# A nanobody against the helical face of YxlF

The site on the putative ABC transporter ATP-binding protein YxlF mixes hydrophobic side chains with acids and bases, mostly on helices. A binder must cover the nonpolar surface without stranding charges that water would otherwise solvate. All structures and outcomes here are computed rather than measured, so every effect on binding is a prediction.

Target sequence: MPAIEIVGLRKSYGTFDAVRDVSFAVEPGRVVGLLGPNGAGKTTTLNVLLGLASASAGTATIQGSPYAALEKPGQVVGALLDAGGLHPGRSGRDHLRVLATAAGIGGRRVDEVLALVGMDRAADRRVRTYSLGMRQRIGLAAALLGDPQVLVLDEPANGLDPAGMRWMREVLRSFADAGGAVLLASHVLAEVTQVADDLVVIGQGQVIADGPLTDLVRGESLEDFYLNLTAETEGVR

Starting nanobody: QVQLVESGGGLVQAGGSLRLSCAASGSNAKPLLRGWYRQAPGKQRELVAAIDIGDVIYYADSVKGRFTLSRDNAKNTVYLQMNSLKPEDTAVYYCNVILRRTYWGQGTQVTVSS

Modelled complex:
Amino acid sequence: MPAIEIVGLRKSYGTFDAVRDVSFAVEPGRVVGLLGPNGAGKTTTLNVLLGLASASAGTATIQGSPYAALEKPGQVVGALLDAGGLHPGRSGRDHLRVLATAAGIGGRRVDEVLALVGMDRAADRRVRTYSLGMRQRIGLAAALLGDPQVLVLDEPANGLDPAGMRWMREVLRSFADAGGAVLLASHVLAEVTQVADDLVVIGQGQVIADGPLTDLVRGESLEDFYLNLTAETEGVR
Amino acid sequence: QVQLVESGGGLVQAGGSLRLSCAASGSNAKPLLRGWYRQAPGKQRELVAAIDIGDVIYYADSVKGRFTLSRDNAKNTVYLQMNSLKPEDTAVYYCNVILRRTYWGQGTQVTVSS
């Protein structure tokens, strides 16, 4: 059974079709990269999957259920969508404590996820003093708080230095190798190809290509593959 | 399930050496952290040495220069080489591995006689 399954997904806002027809699956133990230019439908697809928006048609399920039907969704799926959820006057530990209390999760788990992301020593400093990398680590700790089987990340490496990017890739790879499922959205080919098992290329709200990364590369330049696939669809709007 | 097997403890005279090992099984995933903690009688468990997923190694100040942490990823094993041992190093040493959760070994006794 796929950990994430999206079938015939459509999402429209009036006459604008943000997602026209998106279908793909993420299996346990796999990292799937959702790759496409900004405006291609990536964030809308993730928002529907995570119950932040309703589908106009089709289905999106996590572990066989729509997000809205999950009793304790944070114990099934963890999400890192953007860095803009942290109060600058609050410490990283206090942020996680608020989330844990709301979810009925004990303080031992807060300490555990801080250790998981290497923020246990810096957790008591105020977020205003954090680098972007430290904020992203707290965001990932929040996503892991409920000990989920599935991670959904929107542009998680955006703005990180090379060491932070490598760390993020290694963590996602480790999560998948432990049997978890990872859906990673990005517009940057190089970020995706360094960690993904499978690629889903999206343009103008539609899946253009998908499959194992190794099958989608037929030469030395995956960049040319991506540019060729997306150039045709961008001209249709 | 993740299983941790510790070995290498024992009794040694001050100034001597021991090598601890911890083999992990039950997961193919690279740990986010691997290392050693210790707990002396009547004291809290404290960090001795650890290596994170980015290969950064951390040591407690009390063991820097005397203890060396290393690993063999093919065997999913982490090692702690303990040299110039002192009586105050006497403790139960616990292997610690962090994946999606924190895992602890059963502990191995290290006793340093004066």
């Amino acid at each position: 059974m796929p950990a994430i399954e999206i079938v015939g997904l459509r999402k429209s806002y009036g006459t604008f079709d943000a997602v026209r027809d998106v279908s793909f699956a993420v299996e346990p133990g796999r990292v799937v990269g959702l790759l496409g230019p900004n405006g291609a439908g990536k964030t809308t697809t993730l928002n529907v999957l995570l119950g932040l928006a309703s589908a106009s048609a089709g289905t999106a399920t996590i572990q066989g259920s729509p997000y809205a039907a999950l009793e304790k969704p944070g114990q099934v799926v963890g999400a890192l969508l953007d860095a803009g959820g942290l109060h600058p006057g609050r410490s990283g530990r206090d942020h996680l404590r608020v989330l844990a209390t709301a979810a009925g999760i004990g303080g031992r788990r807060v300490d555990e996820v801080l250790a998981l992301v290497g923020m246990d020593r810096a957790a008591d400093r105020r977020v205003r003093t954090y680098s972007l990398g430290m904020r992203q680590r707290i965001g990932l700790a929040a996503a892991l708080l409920g000990d989920p089987q599935v991670l959904v990340l929107d542009e998680p490496a955006n703005g990180l230095d090379p060491a932070g990017m490598r760390w993020m890739r290694e963590v996602l790879r480790s999560f998948a190798d432990a049997g978890g499922a990872v859906l990673l959205a990005s517009h940057v080919l190089a970020e995706v190809t360094q960690v993904a098992d499978d690629l889903v290329v999206i343009g103008q709200g539609q899946v253009i290509a998908d499959g194992p990364l190794t099958d989608l590369v037929r030469g030395e330049s995956l960049e040319d593959f991506y540019l060729n696939l997306t150039a045709e669809t961008e001209g249709v709007r | 399930q993740v299983q941790l097997v510790e070995s290498g403890g024992g009794l040694v005279q001050a100034g001597g050496s021991l090598r601890l090992s911890c083999a992990a099984s039950g997961s193919n995933a690279k740990p986010l952290l691997r290392g050693w903690y210790r707990q002396a009688p009547g004291k809290q468990r404290e960090l001795v040495a650890a290596i994170d997923i980015g290969d950064v190694i951390y040591y407690a100040d009390s063991v820097k220069g005397r203890f060396t942490l290393s690993r063999d990823n093919a065997k999913n094993t982490v090692y702690l080489q303990m040299n110039s041992l002192k009586p105050e190093d006497t403790a139960v040493y616990y292997c610690n591995v962090i994946l999606r959760r924190t895992y602890w070994g059963q502990g191995t006794q290290v006793t340093v006689s004066s």

Numbering is sequential along each chain, with no antibody scheme. Substitutions are always in the nanobody, and each variant is compared with its parent, the best design so far.

## CDR contacts with the helices and the Asp147 loop

N28T/K30R/I98Y ranks lower than the starting design. In the parent, binder Lys30 forms a salt bridge with target Glu170, Ile98 rests against target Leu116, and Asn28 has no steady partner. Tyrosine may be too bulky at 98, but the variant cannot be placed reliably, so the cause is uncertain.

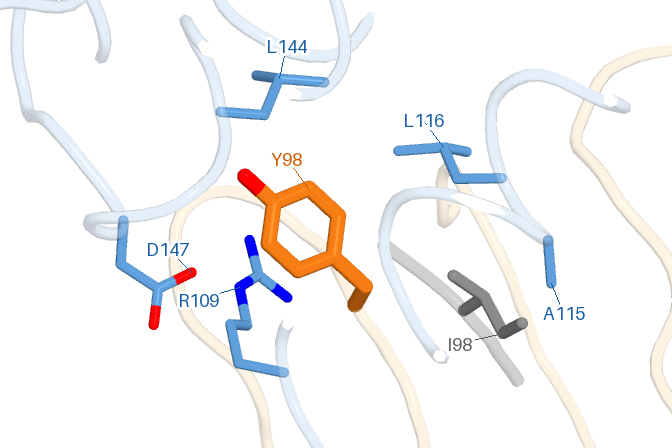
I98Y near target Ala115, Leu116 and Leu144, with the old side chain gray, the new one orange and target residues blue. Dashes in these pictures mark polar contacts in a single prediction; the text follows the consensus of the predictions, so the two can differ.

D55P/R101Y is predicted to weaken binding sharply. Binder Asp55 only grazes target Arg166, whereas Arg101 in CDR3 forms a salt bridge with target Asp147. Tyrosine cannot supply that charge, and proline may also constrain CDR2. No dependable binding mode emerges.

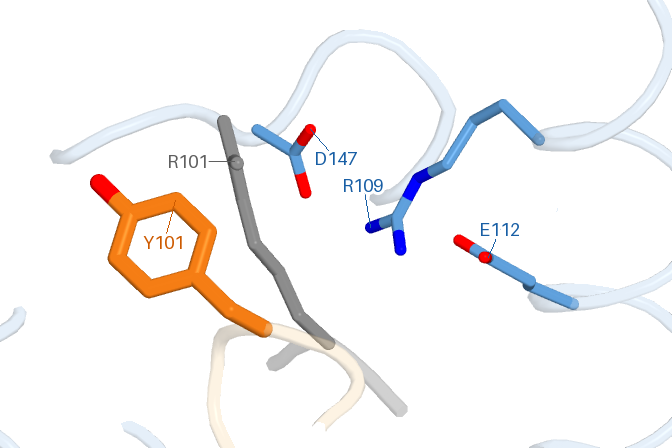
R101Y beside target Arg109, Glu112 and Asp147.

The calculation strongly disfavors A29V/I53L. Binder Ala29 in CDR1 lies against target Asp177 and Ala178, and Ile53 in CDR2 against target Glu170 and Val171. Both replacements stay nonpolar, yet the complex becomes uncertain, suggesting that size or branching matters at one or both positions.

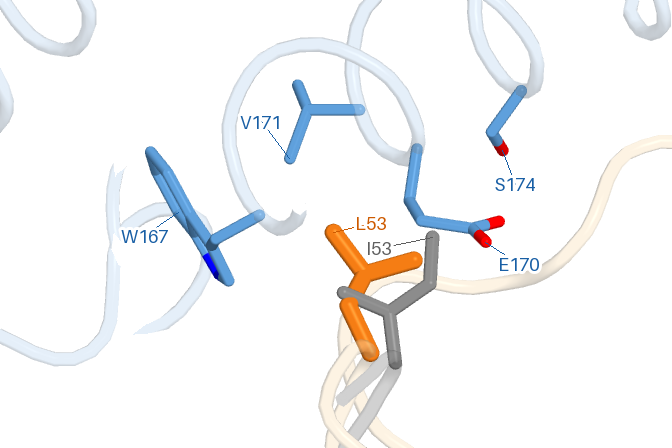
I53L, overlaid on the parent's pose, near target Trp167, Glu170 and Val171.

D55E/R100Q/R101Y ranks far lower. The parent's Arg100 pairs with target Asp147, hydrogen-bonds to the backbone of Pro148 and touches Phe175. Replacing both arginines removes both salt bridges to Asp147, which plausibly explains the poorly defined complex, though the longer acid at 55 may contribute.

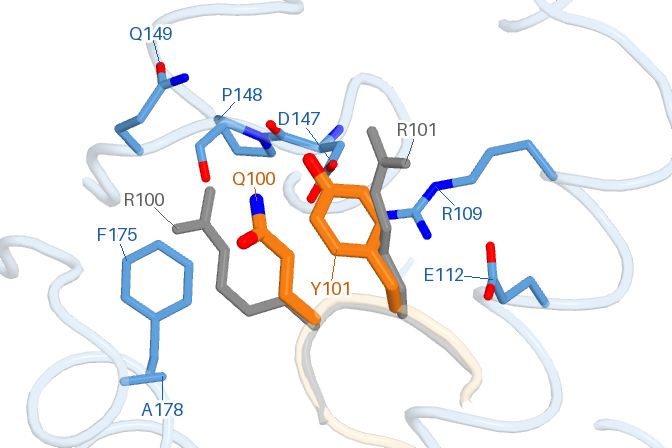
R100Q/R101Y, overlaid on the parent's pose, around target Asp147, Pro148 and Phe175.

With Y58T/R101S, predicted binding is much weaker. Binder Tyr58 has no steady target contact, so suspicion falls on the loss of Arg101, since serine has neither its reach nor its charge. The variant gives no trustworthy pose in which to check this.

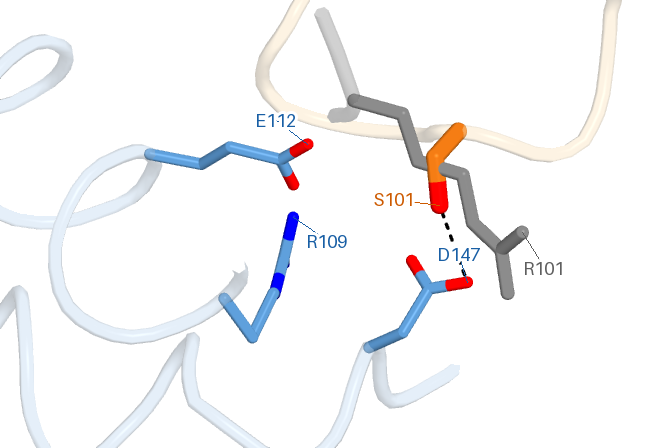
R101S with target Arg109, Glu112 and Asp147.

N28L/A29K/L32Q is heavily disfavored, and its placement is unresolved. In CDR1, a long lysine replaces the small Ala29, and a polar amide replaces Leu32, which touches target Leu116. Crowding at 29 or a poorer hydrophobic match at 32 could each be responsible.

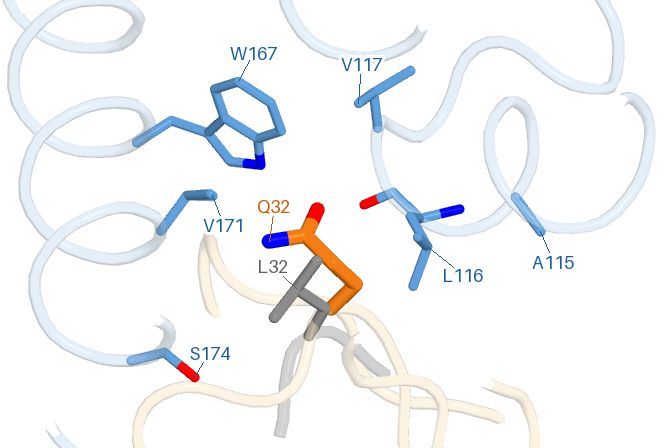
L32Q, overlaid on the parent's pose, near target Leu116, Trp167 and Val171.

R101G/T102A falls far down the ranking. Glycine removes the salt bridge from binder position 101 to target Asp147 and may loosen CDR3. The parent's Thr102 contacts target Glu112 through a backbone hydrogen bond, which alanine might preserve, but the modelled complex is too uncertain to tell. The starting design remains the parent.

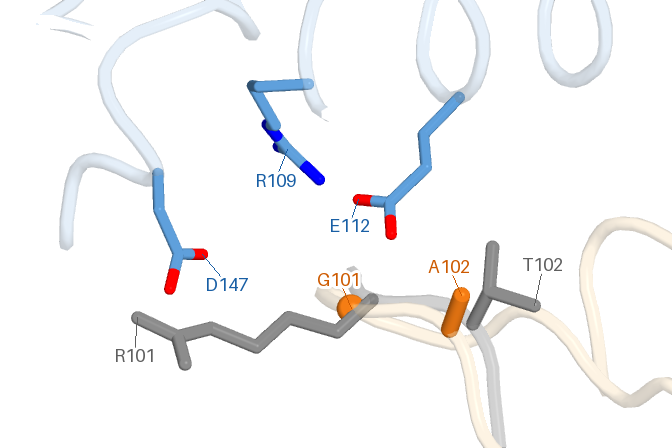
R101G/T102A near target Arg109, Glu112 and Asp147.

## CDR1 and the flank of CDR2

L32V/D55N/Y58V is predicted to strengthen binding greatly and becomes the parent. Binder Val32 keeps the contact that leucine made with target Leu116. Asn55 loses the marginal contact with target Arg166, and position 58 still has no steady partner. The smaller valine at 32 may let the loop seat better, but these contacts do not explain so large a gain, and no substitution can be credited alone.

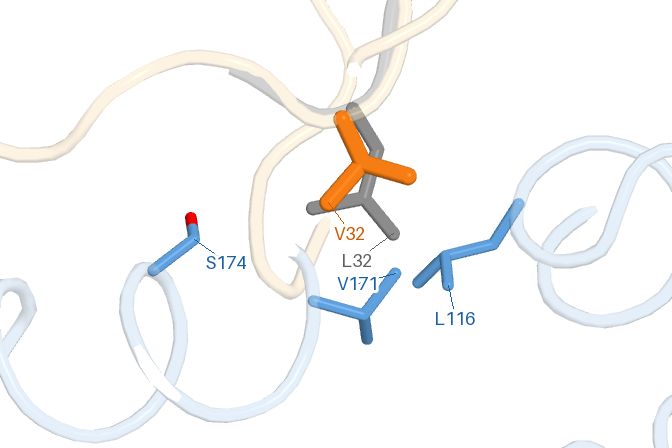
L32V beside target Leu116, Val171 and Ser174.

K30R/V58Y ranks higher and is carried forward. Like the lysine before it, binder Arg30 makes a salt bridge with target Glu170 and a backbone hydrogen bond with Ser174. Its broader guanidinium group may suit the carboxylate better, although the restored Tyr58, still without a steady contact, could act indirectly. K30R also appears in the disfavored N28T/K30R/I98Y, so its companions or its background evidently matter.

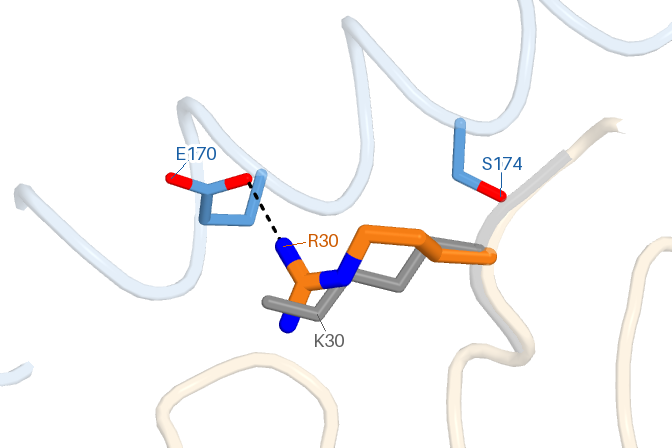
K30R with target Glu170 and Ser174.

## CDR3 between target Glu112 and Phe175

R101F/T102P is strongly disfavored by the calculation. In this parent, binder Arg101 bridges both Glu112 and Asp147 of the target, despite lying near the like charge of target Arg109, and Thr102 leans on Glu112. Phenylalanine cannot pair with either acid, and proline restricts the backbone. Either could account for the lack of a settled pose.

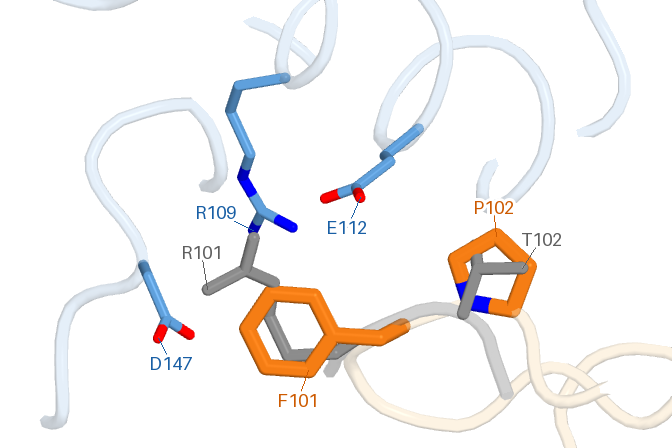
R101F/T102P beside target Arg109, Glu112 and Asp147.

For I53F/R100M/T102H, the prediction is much weaker binding. Methionine gives up the salt bridge from binder Arg100 to target Asp147, while larger rings replace Ile53 against target Glu170 and Thr102 against target Glu112. Without a reliable complex, lost polar contacts cannot be distinguished from crowding.

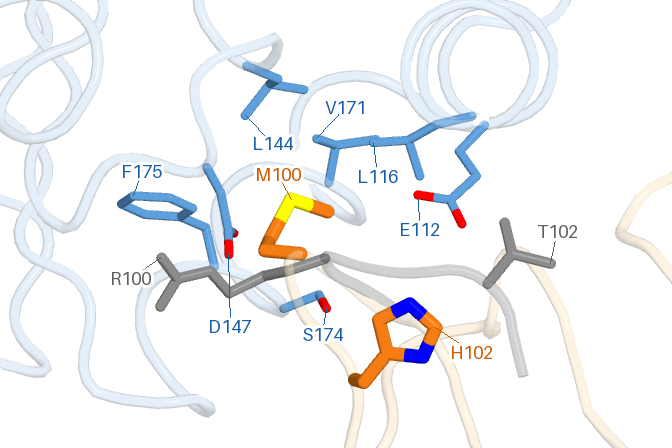
R100M/T102H near target Glu112, Leu116, Asp147 and Phe175.

L99E/R100F is favored and becomes the parent. Binder Phe100 loses arginine's polar contacts with target Asp147 and Pro148 but keeps a backbone hydrogen bond with target Arg109. It now nestles against target Leu116, Leu144, Val171, Ser174 and Phe175, of which arginine touched only Phe175. Glu99 has no steady partner, whereas Leu99 brushed target Leu116 and Ser174. Elsewhere, binder Asp52 gains contact with target Trp167.

Covering this largely hydrophobic patch with a rigid ring is the likeliest source of the gain, though the two substitutions are not separated. The earlier glutamine and methionine at 100 lack such a ring and came with other changes, so those results do not show that arginine is required.

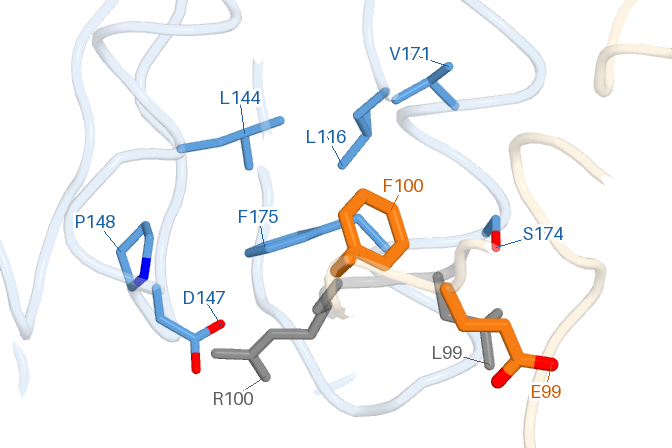
L99E/R100F near target Leu116, Leu144, Val171 and Phe175.

## The helix carrying target Glu170

R30E/G54V leaves the ranking essentially unchanged and is not kept. Binder Glu30 retains the backbone hydrogen bond with target Ser174 but loses the salt bridge to Glu170. Val54 lies against target Arg166, Trp167 and Glu170, where glycine only skimmed the first two. Binder Thr102 gains a hydrogen bond to target Glu112, while the Arg101 salt bridge to that acid and the contact between binder Asp52 and target Trp167 disappear. The gains and losses may roughly cancel.

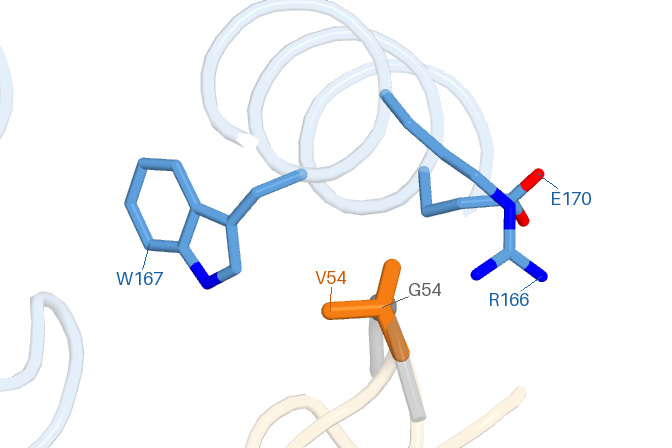
G54V beside target Arg166, Trp167 and Glu170.

I53R/I98F/R101N ranks far below the parent, with no convincing placement. Arginine puts a long, charged chain where binder Ile53 meets target Glu170 and Val171. Phenylalanine adds bulk where Ile98 meets target Ala115 and Leu116, and asparagine cannot make Arg101's salt bridges. Any of these could be costly.

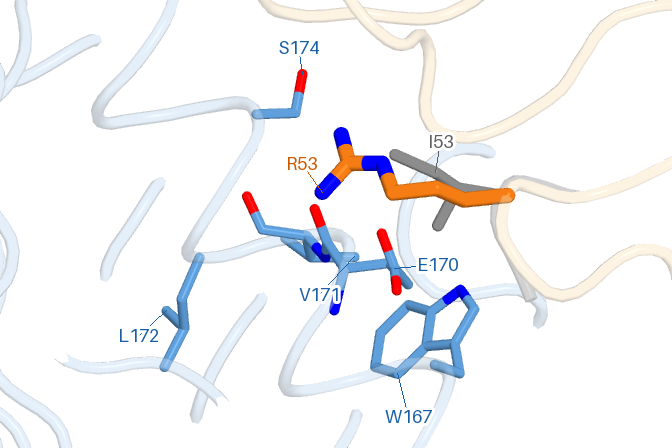
I53R, overlaid on the parent's pose, near target Trp167, Glu170 and Val171.

## The best design

The L99E/R100F variant is the best overall, carrying K30R/L32V/D55N/L99E/R100F relative to the start. It ranks far above the starting nanobody, and its interface is predicted with confidence.

Final sequence: QVQLVESGGGLVQAGGSLRLSCAASGSNARPVLRGWYRQAPGKQRELVAAIDIGNVIYYADSVKGRFTLSRDNAKNTVYLQMNSLKPEDTAVYYCNVIEFRTYWGQGTQVTVSS

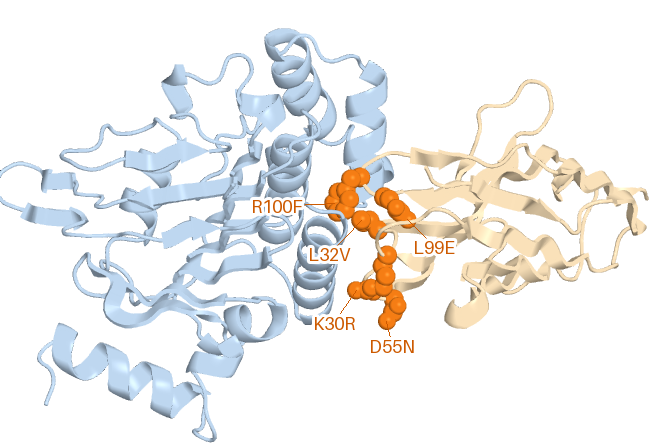
The final complex, with the target pale blue, the nanobody pale orange and side chains that differ from the start as orange spheres.

## What this target wants

The predictions favor a nonpolar center with charge pairing beside it. At the center, binder Phe100 covers the patch formed by target Leu116, Leu144, Val171 and Phe175. Aliphatic side chains surround it: Val32 and Ile98 against target Leu116, and Ile53 against target Val171. The small Ala29 sits against target Asp177 and Ala178.

Arginine is favored at binder position 101, facing target Glu112 and Asp147, with Thr102 alongside. Every variant that replaces Arg101 ranks far lower, although each carries other substitutions too. Arg30 suits target Glu170, but its salt bridge can be lost with little net predicted cost when Val54 is also present.

The calculations argue against removing the charge at 101. More tentatively, since these changes are never isolated, they disfavor enlarging Ala29, putting a polar residue at 32, replacing Ile53 or Thr102, and placing an aromatic ring at 98.